# Mutating a nanobody against a bacterial protein-tyrosine-phosphatase

The target is a bacterial protein-tyrosine-phosphatase: MTAPDSTVSTVKVLFVCLGNICRSPSAEGMFRKYVVDAGLESRFEIDSAGTLDYHAGERADRRSEHAAQRRGIDISKHRARQIEPLDFERYDYILAMDKSNLANLERLCPAAHRHKLALMMSFAPTFGDEVPDPYYGDSAAFENVLDMLEKACRNFLTHIVEKQLLSSLKA

The starting binder, a nanobody numbered sequentially along its chain, is: QLQLVESGGGLVQAGGSLRLSCTASGSADIMGWFRQGPGKEREFVAVISLPGRFISYVDSVKGRFTISRDNAKNTLYLQMNSLKSEDTAVYYCAAGVLRYDRNNAYWGKGTRVTVSS

A model of the two together, with the target as the first chain:
């Protein structure tokens, strides 16, 4: 049941990749930074998850932590988890890092909630279709993930704000 | 409940400038400008958050328009420079509280901007 007032009725965002140690924790941290900088943190719930449980309980990959820290983003308290069935009900936006993540989410997601699923890069399509998995790459791969996520997260926040204002016109 | 009153519209020659104002009867998390040109649907122009650190623009106005707000006066501004004929529109101030499950945006009646060549 959604709350009727602004202090309890939040926009709920879940970022999803494979292992929840590189891309989705970075997306979570990046988006949280934009939301906090905007003064909107009380209006959002932000989390991340993986499609697999292989890394459950682990910290973010140190290379992701280091790259994020260089941009003022602290993901050091992140602990990986697998997506759960209740996540599809709880979250309003469920954003996959790549097409494989999206396909896995589509298989797991009840039909009633499939409209919540989208690719992260759909918010910045001129910069690529997918956020590549940096796990087997070098430091440039981790920086590229953050470059792409900066653009996508900023545009995503604009999308949410625009959608909320425009939806009142159509009601 | 929240009331928004726009001002500052008018007739201006291409290349000129105008500053739009919107006075709000109270505060909101997000304020912004939208516009509706002749025969077009209302489109997003610019948005700013309450502390003023999140700002976004539609691409067609980047570098020419600047959104700002004076929180002490509950007033939103749009400085429009290097105006073009395609900027001709009724400009609407909007304000809202971000909530997923409710339409919480408030709108002014608009102020007309006409850019002549």
């Amino acid at each position: 049941m959604t709350a009727p007032d602004s202090t309890v009725s939040t926009v709920k965002v879940l970022f999803v990749c494979l292992g929840n140690i590189c891309r989705s924790p970075s997306a979570e941290g990046m988006f949280r930074k934009y939301v906090v900088d905007a003064g909107l943190e009380s209006r959002f719930e932000i989390d991340s998850a993986g499609t697999l449980d292989y890394h459950a309980g682990e910290r973010a990959d140190r290379r992701s932590e280091h790259a994020a820290q260089r941009r003022g983003i602290d993901i050091s308290k992140h602990r990986a988890r697998q997506i759960e069935p209740l996540d599809f009900e709880r979250y309003d936006y469920i954003l996959a890092m790549d097409k494989s993540n999206l396909a896995n989410l589509e298989r797991l997601c009840p039909a009633a909630h499939r409209h919540k699923l989208a690719l992260m890069m759909s918010f910045a399509p001129t910069f690529g279709d997918e956020v590549p998995d940096p796990y087997y790459g070098d430091s440039a791969a981790f920086e590229n993930v953050l470059d792409m996520l900066e653009k996508a997260c900023r545009n995503f926040l604009t999308h949410i704000v625009e959608k909320q204002l425009l939806s009142s016109l159509k009601a | 409940q929240l009331q928004l009153v726009e001002s500052g519209g008018g007739l201006v020659q291409a290349g000129g400038s105008l500053r739009l104002s919107c006075t709000a009867s109270g505060s909101a998390d997000i304020m912004g400008w939208f516009r509706q040109g002749p025969g077009k649907e209302r489109e997003f122009v610019a948005v700013i958050s309450l502390p003023g650190r999140f700002i976004s623009y539609v691409d067609s106005v980047k570098g020419r328009f600047t959104i700002s707000r004076d929180n002490a006066k509950n007033t939103l501004y749009l400085q429009m420079n290097s105006l073009k004929s395609e900027d001709t529109a009724v400009y609407y101030c909007a304000a809202g509280v971000l909530r997923y499950d409710r339409n919480n945006a408030y709108w002014g009646k608009g102020t007309r901007v006409t850019v002549s060549s």

All structures and outcomes described here are model predictions, not experimental results.

## Mutant 1

If Leu98 to Phe and Asn103 to Pro are engineered into the starting binder, the target is predicted to find it a far tighter partner. Leu98 rests against target Arg43, Phe44, Val161 and Gln164, whereas Phe98 meets target Leu40 and Gln164 and makes a backbone hydrogen bond to Arg43. Pro103 exchanges the asparagine's hydrogen bond to target Ser167 for contact with Arg43.

The whole binder shifts, losing the salt bridge from its Asp29 to target Arg43 and gaining one from its Arg53 to target Asp37. Neither mutation can be credited alone, and the double mutant becomes the current lead.

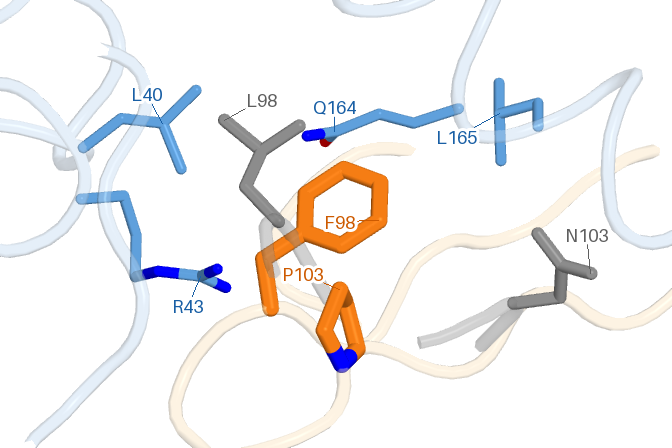
Leu98 to Phe and Asn103 to Pro near target Leu40, Arg43, Gln164 and Leu165, with the old binder overlaid on the new pose (old side chains gray, new ones orange, target residues blue). Throughout, dashed lines are the polar contacts of just the one model drawn; the description keeps to bonds found in a majority of the models.

## Mutant 2

The combined Gly96 to Leu and Asp101 to Ser change greatly helps predicted binding. Gly96 only grazes target Leu165, but Leu96 lies against Val161, Gln164 and Leu165 on a target helix, plausibly burying nonpolar surface that glycine leaves uncovered. Ser101 replaces a loosely engaged aspartate and pairs its backbone with that of target Ser9. Binder Ala94 also gains contact with target Leu165. Both mutations enter the current lead, their separate contributions unresolved.

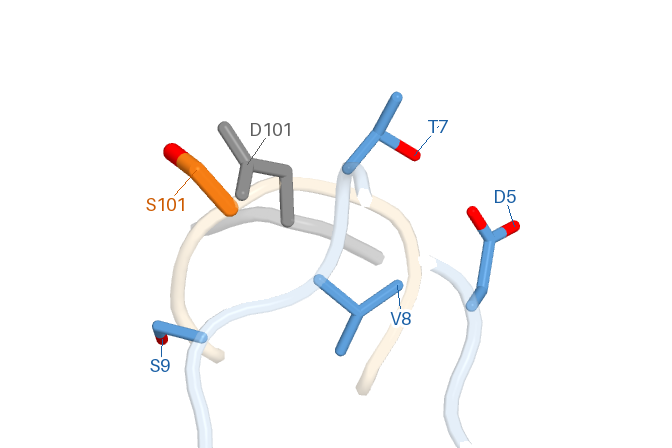
Asp101 to Ser beside target Asp5, Thr7, Val8 and Ser9.

## Mutant 3

Versus the current lead, the mutant with Arg53 to Asn and Ser101 to Asn is predicted to bind about equally well. Asn53 stays against target Asp37, replacing the salt bridge with a hydrogen bond to that residue's backbone. Asn101 loses the backbone pairing with target Ser9. Neither lost interaction therefore appears indispensable. The current lead stays as it is.

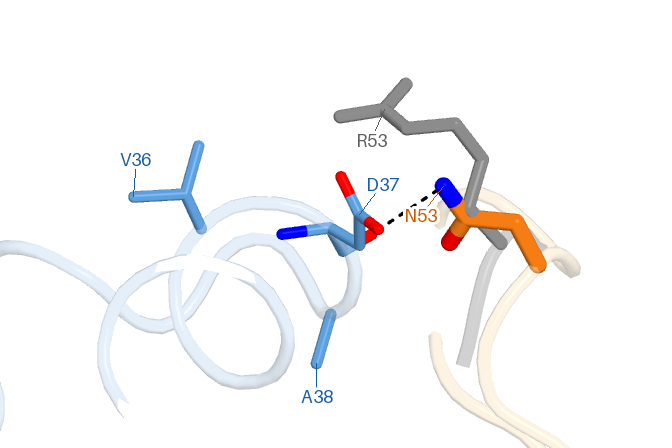
Arg53 to Asn beside target Val36, Asp37 and Ala38.

## Mutant 4

Upon mutation of Ser49 to Arg and Ser101 to Tyr, the complex is expected to form less readily. The small Ser49 sits against target Ala38, while Arg49 extends to Leu40 and hydrogen-bonds to the target backbone at Ala38 and Gly39. Tyr101 preserves the pairing with target Ser9.

Nearby, however, binder Arg53 loses its salt bridge and binder Phe54 leaves target Tyr34, so the long arginine may gain its contacts at its neighbours' expense. Neither mutation is kept.

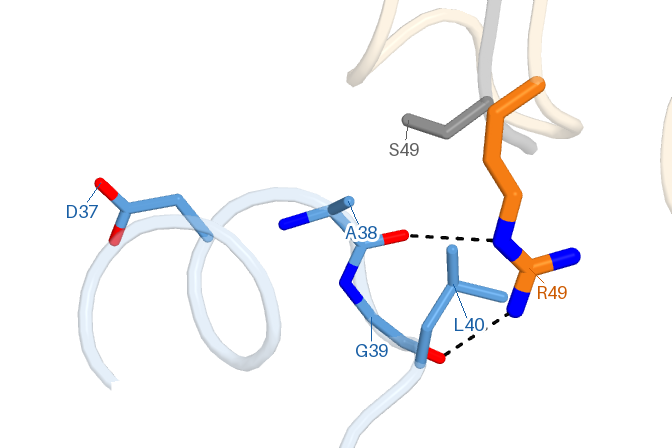
Ser49 to Arg beside target Asp37, Ala38, Gly39 and Leu40.

## Mutant 5

Swapping Phe98 to Tyr is predicted to leave the nanobody a stronger binder of the target. Tyr98 retains the phenylalanine's contacts with target Leu40 and Arg43, including the backbone hydrogen bond, and now both touches and hydrogen-bonds to target Gln164. The only chemical difference is a hydroxyl group, so the gain likely comes from offering the glutamine a polar partner while preserving the ring. Tyr98 joins the current lead.

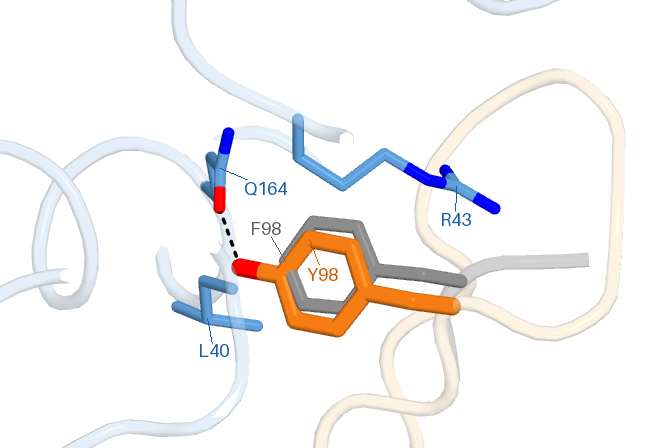
Phe98 to Tyr among target Leu40, Arg43 and Gln164.

## Mutant 6

According to the prediction, Ser56 to Tyr with Ser101 to Asn makes the binder worse at holding the target. Tyr56 spreads over target Arg154, Asn155 and Thr158, trading the serine's hydrogen bond to Thr158 for one to Asn155. Asn101 keeps the pairing with target Ser9 and adds a hydrogen bond to Asp5. Binder Phe54 loses contact with target Arg154, suggesting that the bulky tyrosine competes for that surface. The pair is set aside.

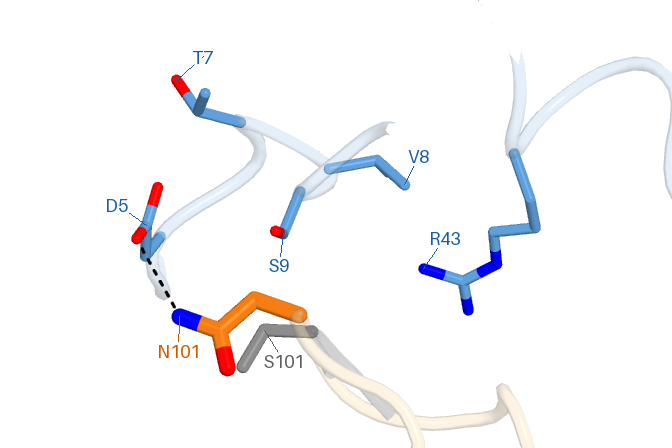
Ser101 to Asn near target Asp5, Ser9 and Arg43.

## Mutant 7

If Ala95 to Ser and Leu96 to Asp are engineered into the current lead, the target is expected to find it a far looser partner. Binder position 95 only skims target Leu165 in either form. Asp96 abandons target Val161, Gln164 and Leu165 for a salt bridge and a backbone hydrogen bond with Arg43. The charge pairing probably cannot repay the loss of hydrophobic cover on the helix. The current lead stands.

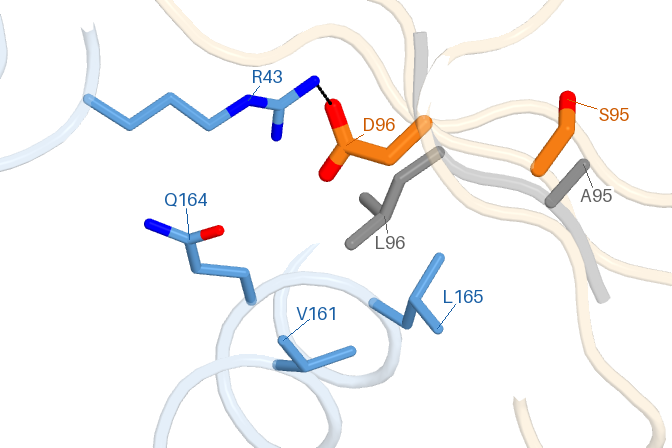
Ala95 to Ser and Leu96 to Asp near target Arg43, Val161, Gln164 and Leu165.

## Mutant 8

The combined Ala95 to Gly and Leu96 to Phe change greatly hurts predicted binding. Gly95, like the alanine, hardly reaches the target. Phe96 keeps target Gln164 and Leu165 but misses Val161, and binder Tyr100 and Ser101 lose their backbone hydrogen bonds to target Arg43 and Ser9. A flat ring may fit poorly where the leucine sits, although glycine could also loosen the binder's loop. Both mutations are dropped.

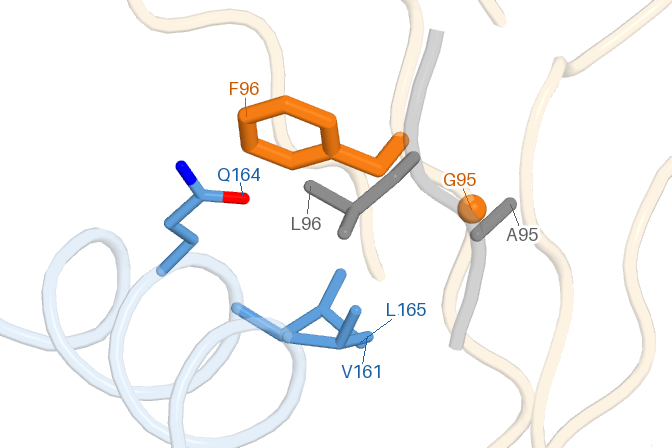
Ala95 to Gly and Leu96 to Phe near target Val161, Gln164 and Leu165.

## Mutant 9

Versus the current lead, the mutant with Arg53 to Tyr and Ile55 to Trp binds about equally well in the model. Tyr53 still leans on target Asp37, without the salt bridge. Trp55 keeps the isoleucine's hydrogen bond to target Arg154, which comes from the binder's backbone and presumably depends little on the side chain. The current lead is unchanged.

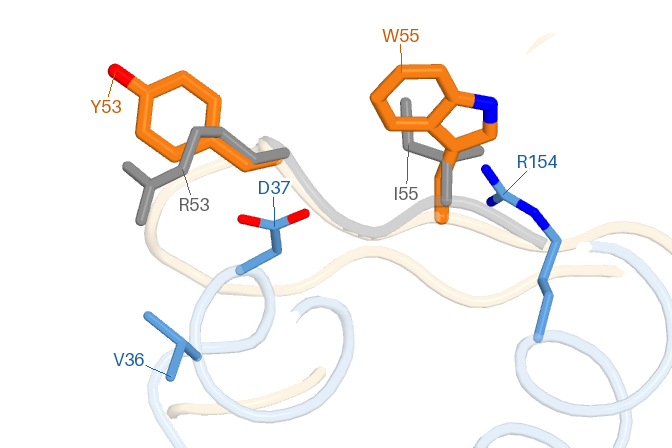
Arg53 to Tyr and Ile55 to Trp near target Val36, Asp37 and Arg154.

## Mutant 10

Upon mutation of Ser49 to Asp and Leu96 to Ile, the complex is predicted to form less readily. Asp49 gives up the serine's hydrogen bond to the backbone of target Asp37, perhaps because the acids repel, and binder Arg53 loses its salt bridge. Ile96 holds target Leu165 but not Val161 or Gln164, suggesting that a side chain branched closer to the backbone covers this helix less well. Either mutation could be responsible, and neither is kept.

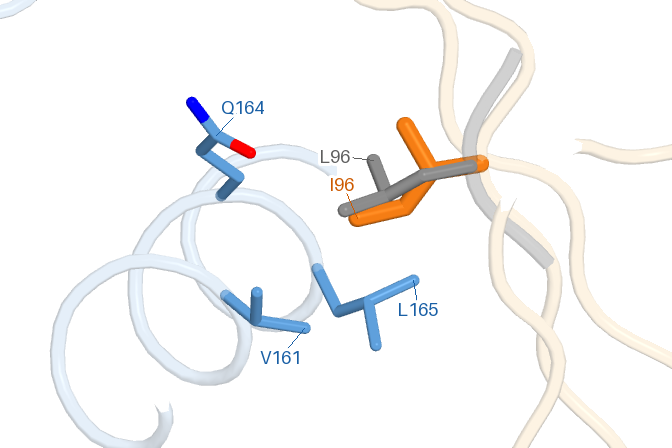
Leu96 to Ile beside target Val161, Gln164 and Leu165.

## Mutant 11

Swapping Phe54 to Tyr and Tyr98 to Phe is expected to leave the nanobody a far weaker binder. Phe54 nestles between target helices, touching Tyr34, Asp37 and Ala38 on one side and Arg154 and Leu157 on the other. Of these, Tyr54 keeps only Ala38 and Leu157, while forming hydrogen bonds to target Thr158. Phe98 reverses the favorable mutation of mutant 5 and here touches only target Arg43. Both probably contribute, and the current lead is retained.

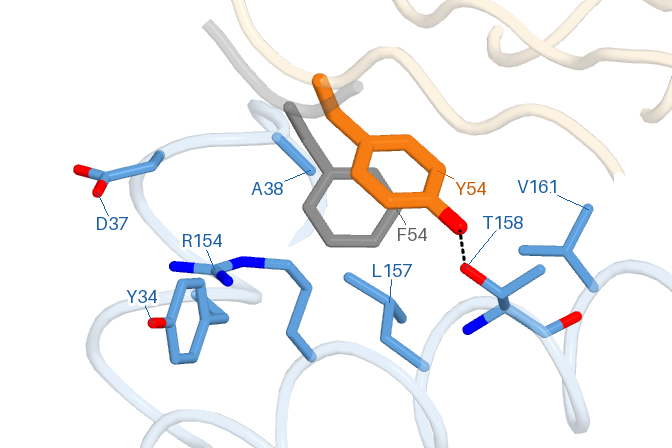
Phe54 to Tyr among target Tyr34, Ala38, Arg154, Leu157 and Thr158.

## Mutant 12

According to the prediction, Phe54 to Met makes the binder worse at holding the target. Met54 contacts target Ala38, Leu157 and Val161 but releases Tyr34, Asp37 and Arg154. This single mutation suggests that hydrophobicity alone is insufficient: a slender, flexible chain seems unable to span the site as the broad ring does. Phe54 stays.

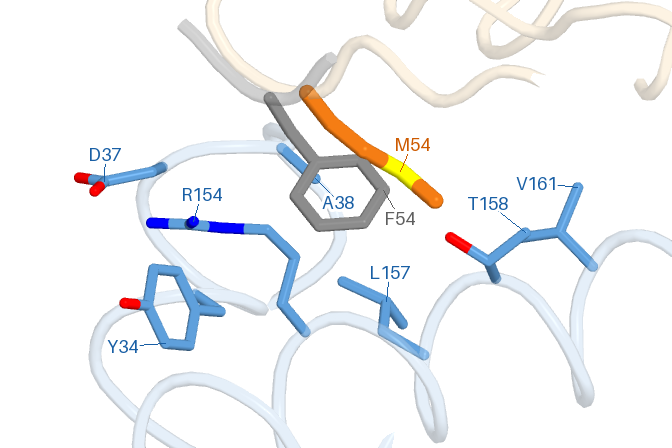
Phe54 to Met among target Tyr34, Ala38, Arg154, Leu157 and Val161.

## Mutant 13

If Phe54 to Lys is engineered into the current lead, the target is predicted to find it a far looser partner. The mutant cannot be placed reliably on the target, so its contacts are unknown. A reasonable inference is that a charged amine is costly to bury where the ring meets target Tyr34, Ala38 and Leu157. The mutation is rejected.

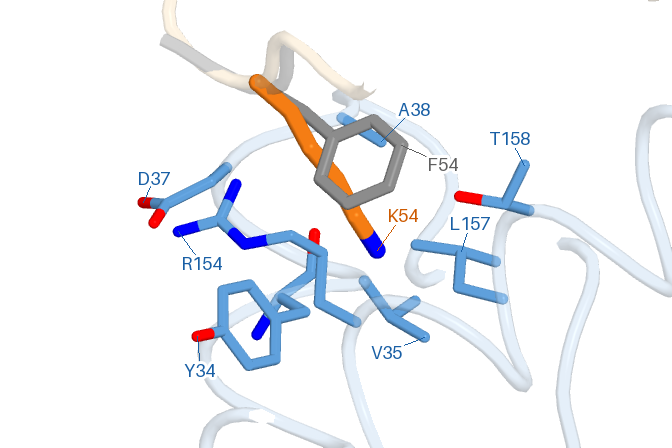
Phe54 to Lys, overlaid on the current lead's pose, near target Tyr34, Ala38, Arg154 and Leu157.

## Mutant 14

The combined Phe54 to Tyr and Ser101 to Asp change hurts predicted binding. Tyr54 again trades target Tyr34, Asp37 and Arg154 for hydrogen bonds to Thr158. Asp101 still bonds to target Ser9, though no longer backbone to backbone. As in mutant 11, binder Leu96 loses target Val161, hinting that the added hydroxyl disturbs the wider interface, although Tyr54 is not tested alone. Neither mutation is carried forward.

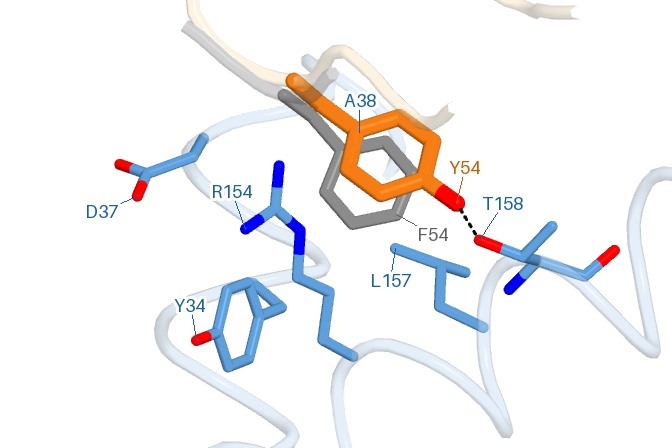
Phe54 to Tyr beside target Tyr34, Asp37, Ala38, Leu157 and Thr158.

## Mutant 15

Versus the current lead, the mutant with Phe54 to Val and Tyr100 to Phe is predicted to bind far worse. Val54 makes no lasting contact with the target, probably because it is too short to reach between the helices. Phe100 loses the backbone hydrogen bond to target Arg43, and binder Ile55 loses its own to target Arg154. Mutants 12 and 13 make position 54 the likelier cause. The current lead stands.

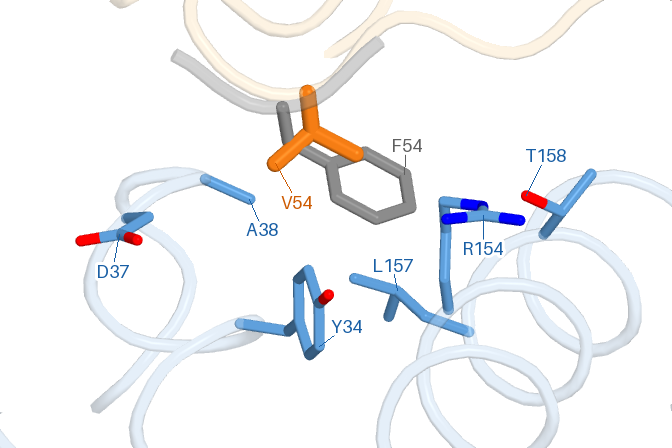
Phe54 to Val near target Tyr34, Ala38, Arg154 and Leu157.

## Mutant 16

Upon mutation of Arg99 to Asn and Tyr100 to Asp, the complex is expected to form about as readily as before. Asp100 loses the backbone hydrogen bond to target Arg43, while Asn99 gains one where the arginine made only glancing contact. One bond may simply substitute for the other. The current lead remains in place.

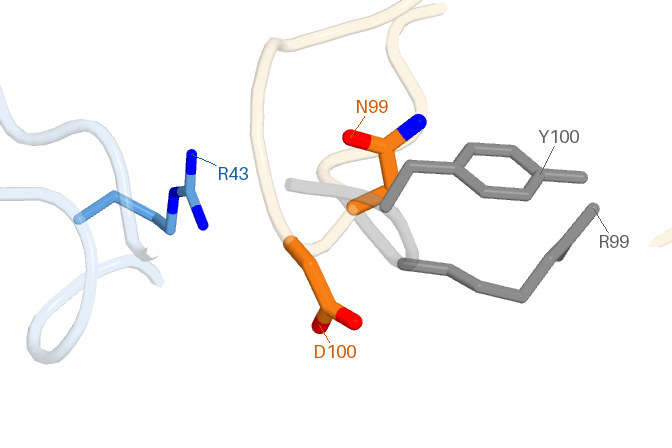
Arg99 to Asn and Tyr100 to Asp beside target Arg43.

## Mutant 17

Swapping Leu96 to Phe and Arg102 to Tyr is predicted to leave the nanobody a far weaker binder. Binder position 102 is peripheral with either side chain. Phe96 again misses target Val161, and binder Tyr100 and Ser101 again lose their backbone hydrogen bonds. These losses repeat those of mutant 8 with a different accompanying mutation, pointing to Phe96 as the likely cause. The pair is not adopted.

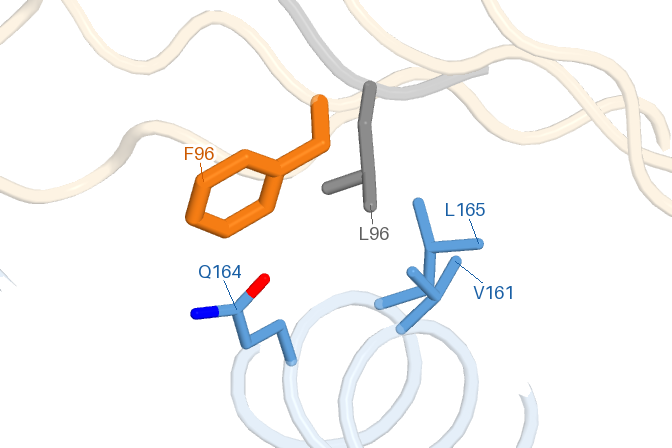
Leu96 to Phe beside target Val161, Gln164 and Leu165.

## What the target wants from a binder

The best design is mutant 5, which is predicted to bind far better than the start and has a confidently modelled interface. It carries Gly96 to Leu, Leu98 to Tyr, Asp101 to Ser and Asn103 to Pro.

Its sequence is: QLQLVESGGGLVQAGGSLRLSCTASGSADIMGWFRQGPGKEREFVAVISLPGRFISYVDSVKGRFTISRDNAKNTLYLQMNSLKSEDTAVYYCAALVYRYSRPNAYWGKGTRVTVSS

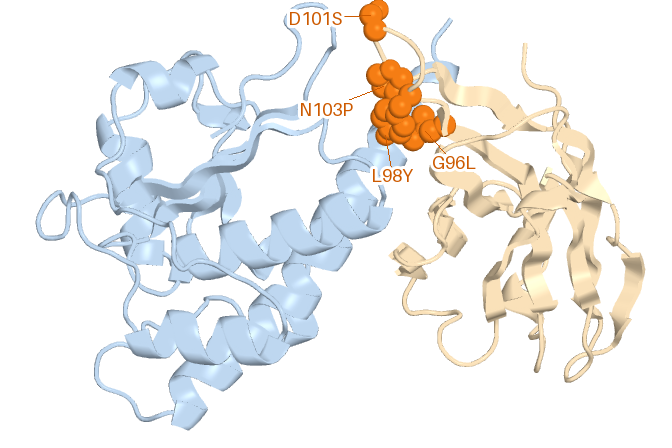
The final complex, with the target pale blue, the binder pale orange and the side chains that differ from the start as orange spheres.

The predictions favor closely fitted hydrophobic anchors on the binder: Phe54 between target Tyr34, Ala38 and Leu157, and Leu96 against target Val161, Gln164 and Leu165. At binder position 98 they favor tyrosine, which combines ring contacts with a hydrogen bond to target Gln164. Binder Phe34, Phe44 and Trp107 cover more of the helical surface, though they are not varied here.

Small serines appear preferable at binder positions 49 and 56, and Ser101 and Pro103 accompany large gains, but this evidence comes from double mutants. Positions 53, 55, 99 and 100 each tolerate at least one quite different side chain.

The predictions disfavor shorter, flexible, charged or hydroxyl-bearing replacements for Phe54, and charged, aromatic or beta-branched replacements for Leu96. They also argue against adding a hydrogen bond or salt bridge at the cost of either anchor's packing.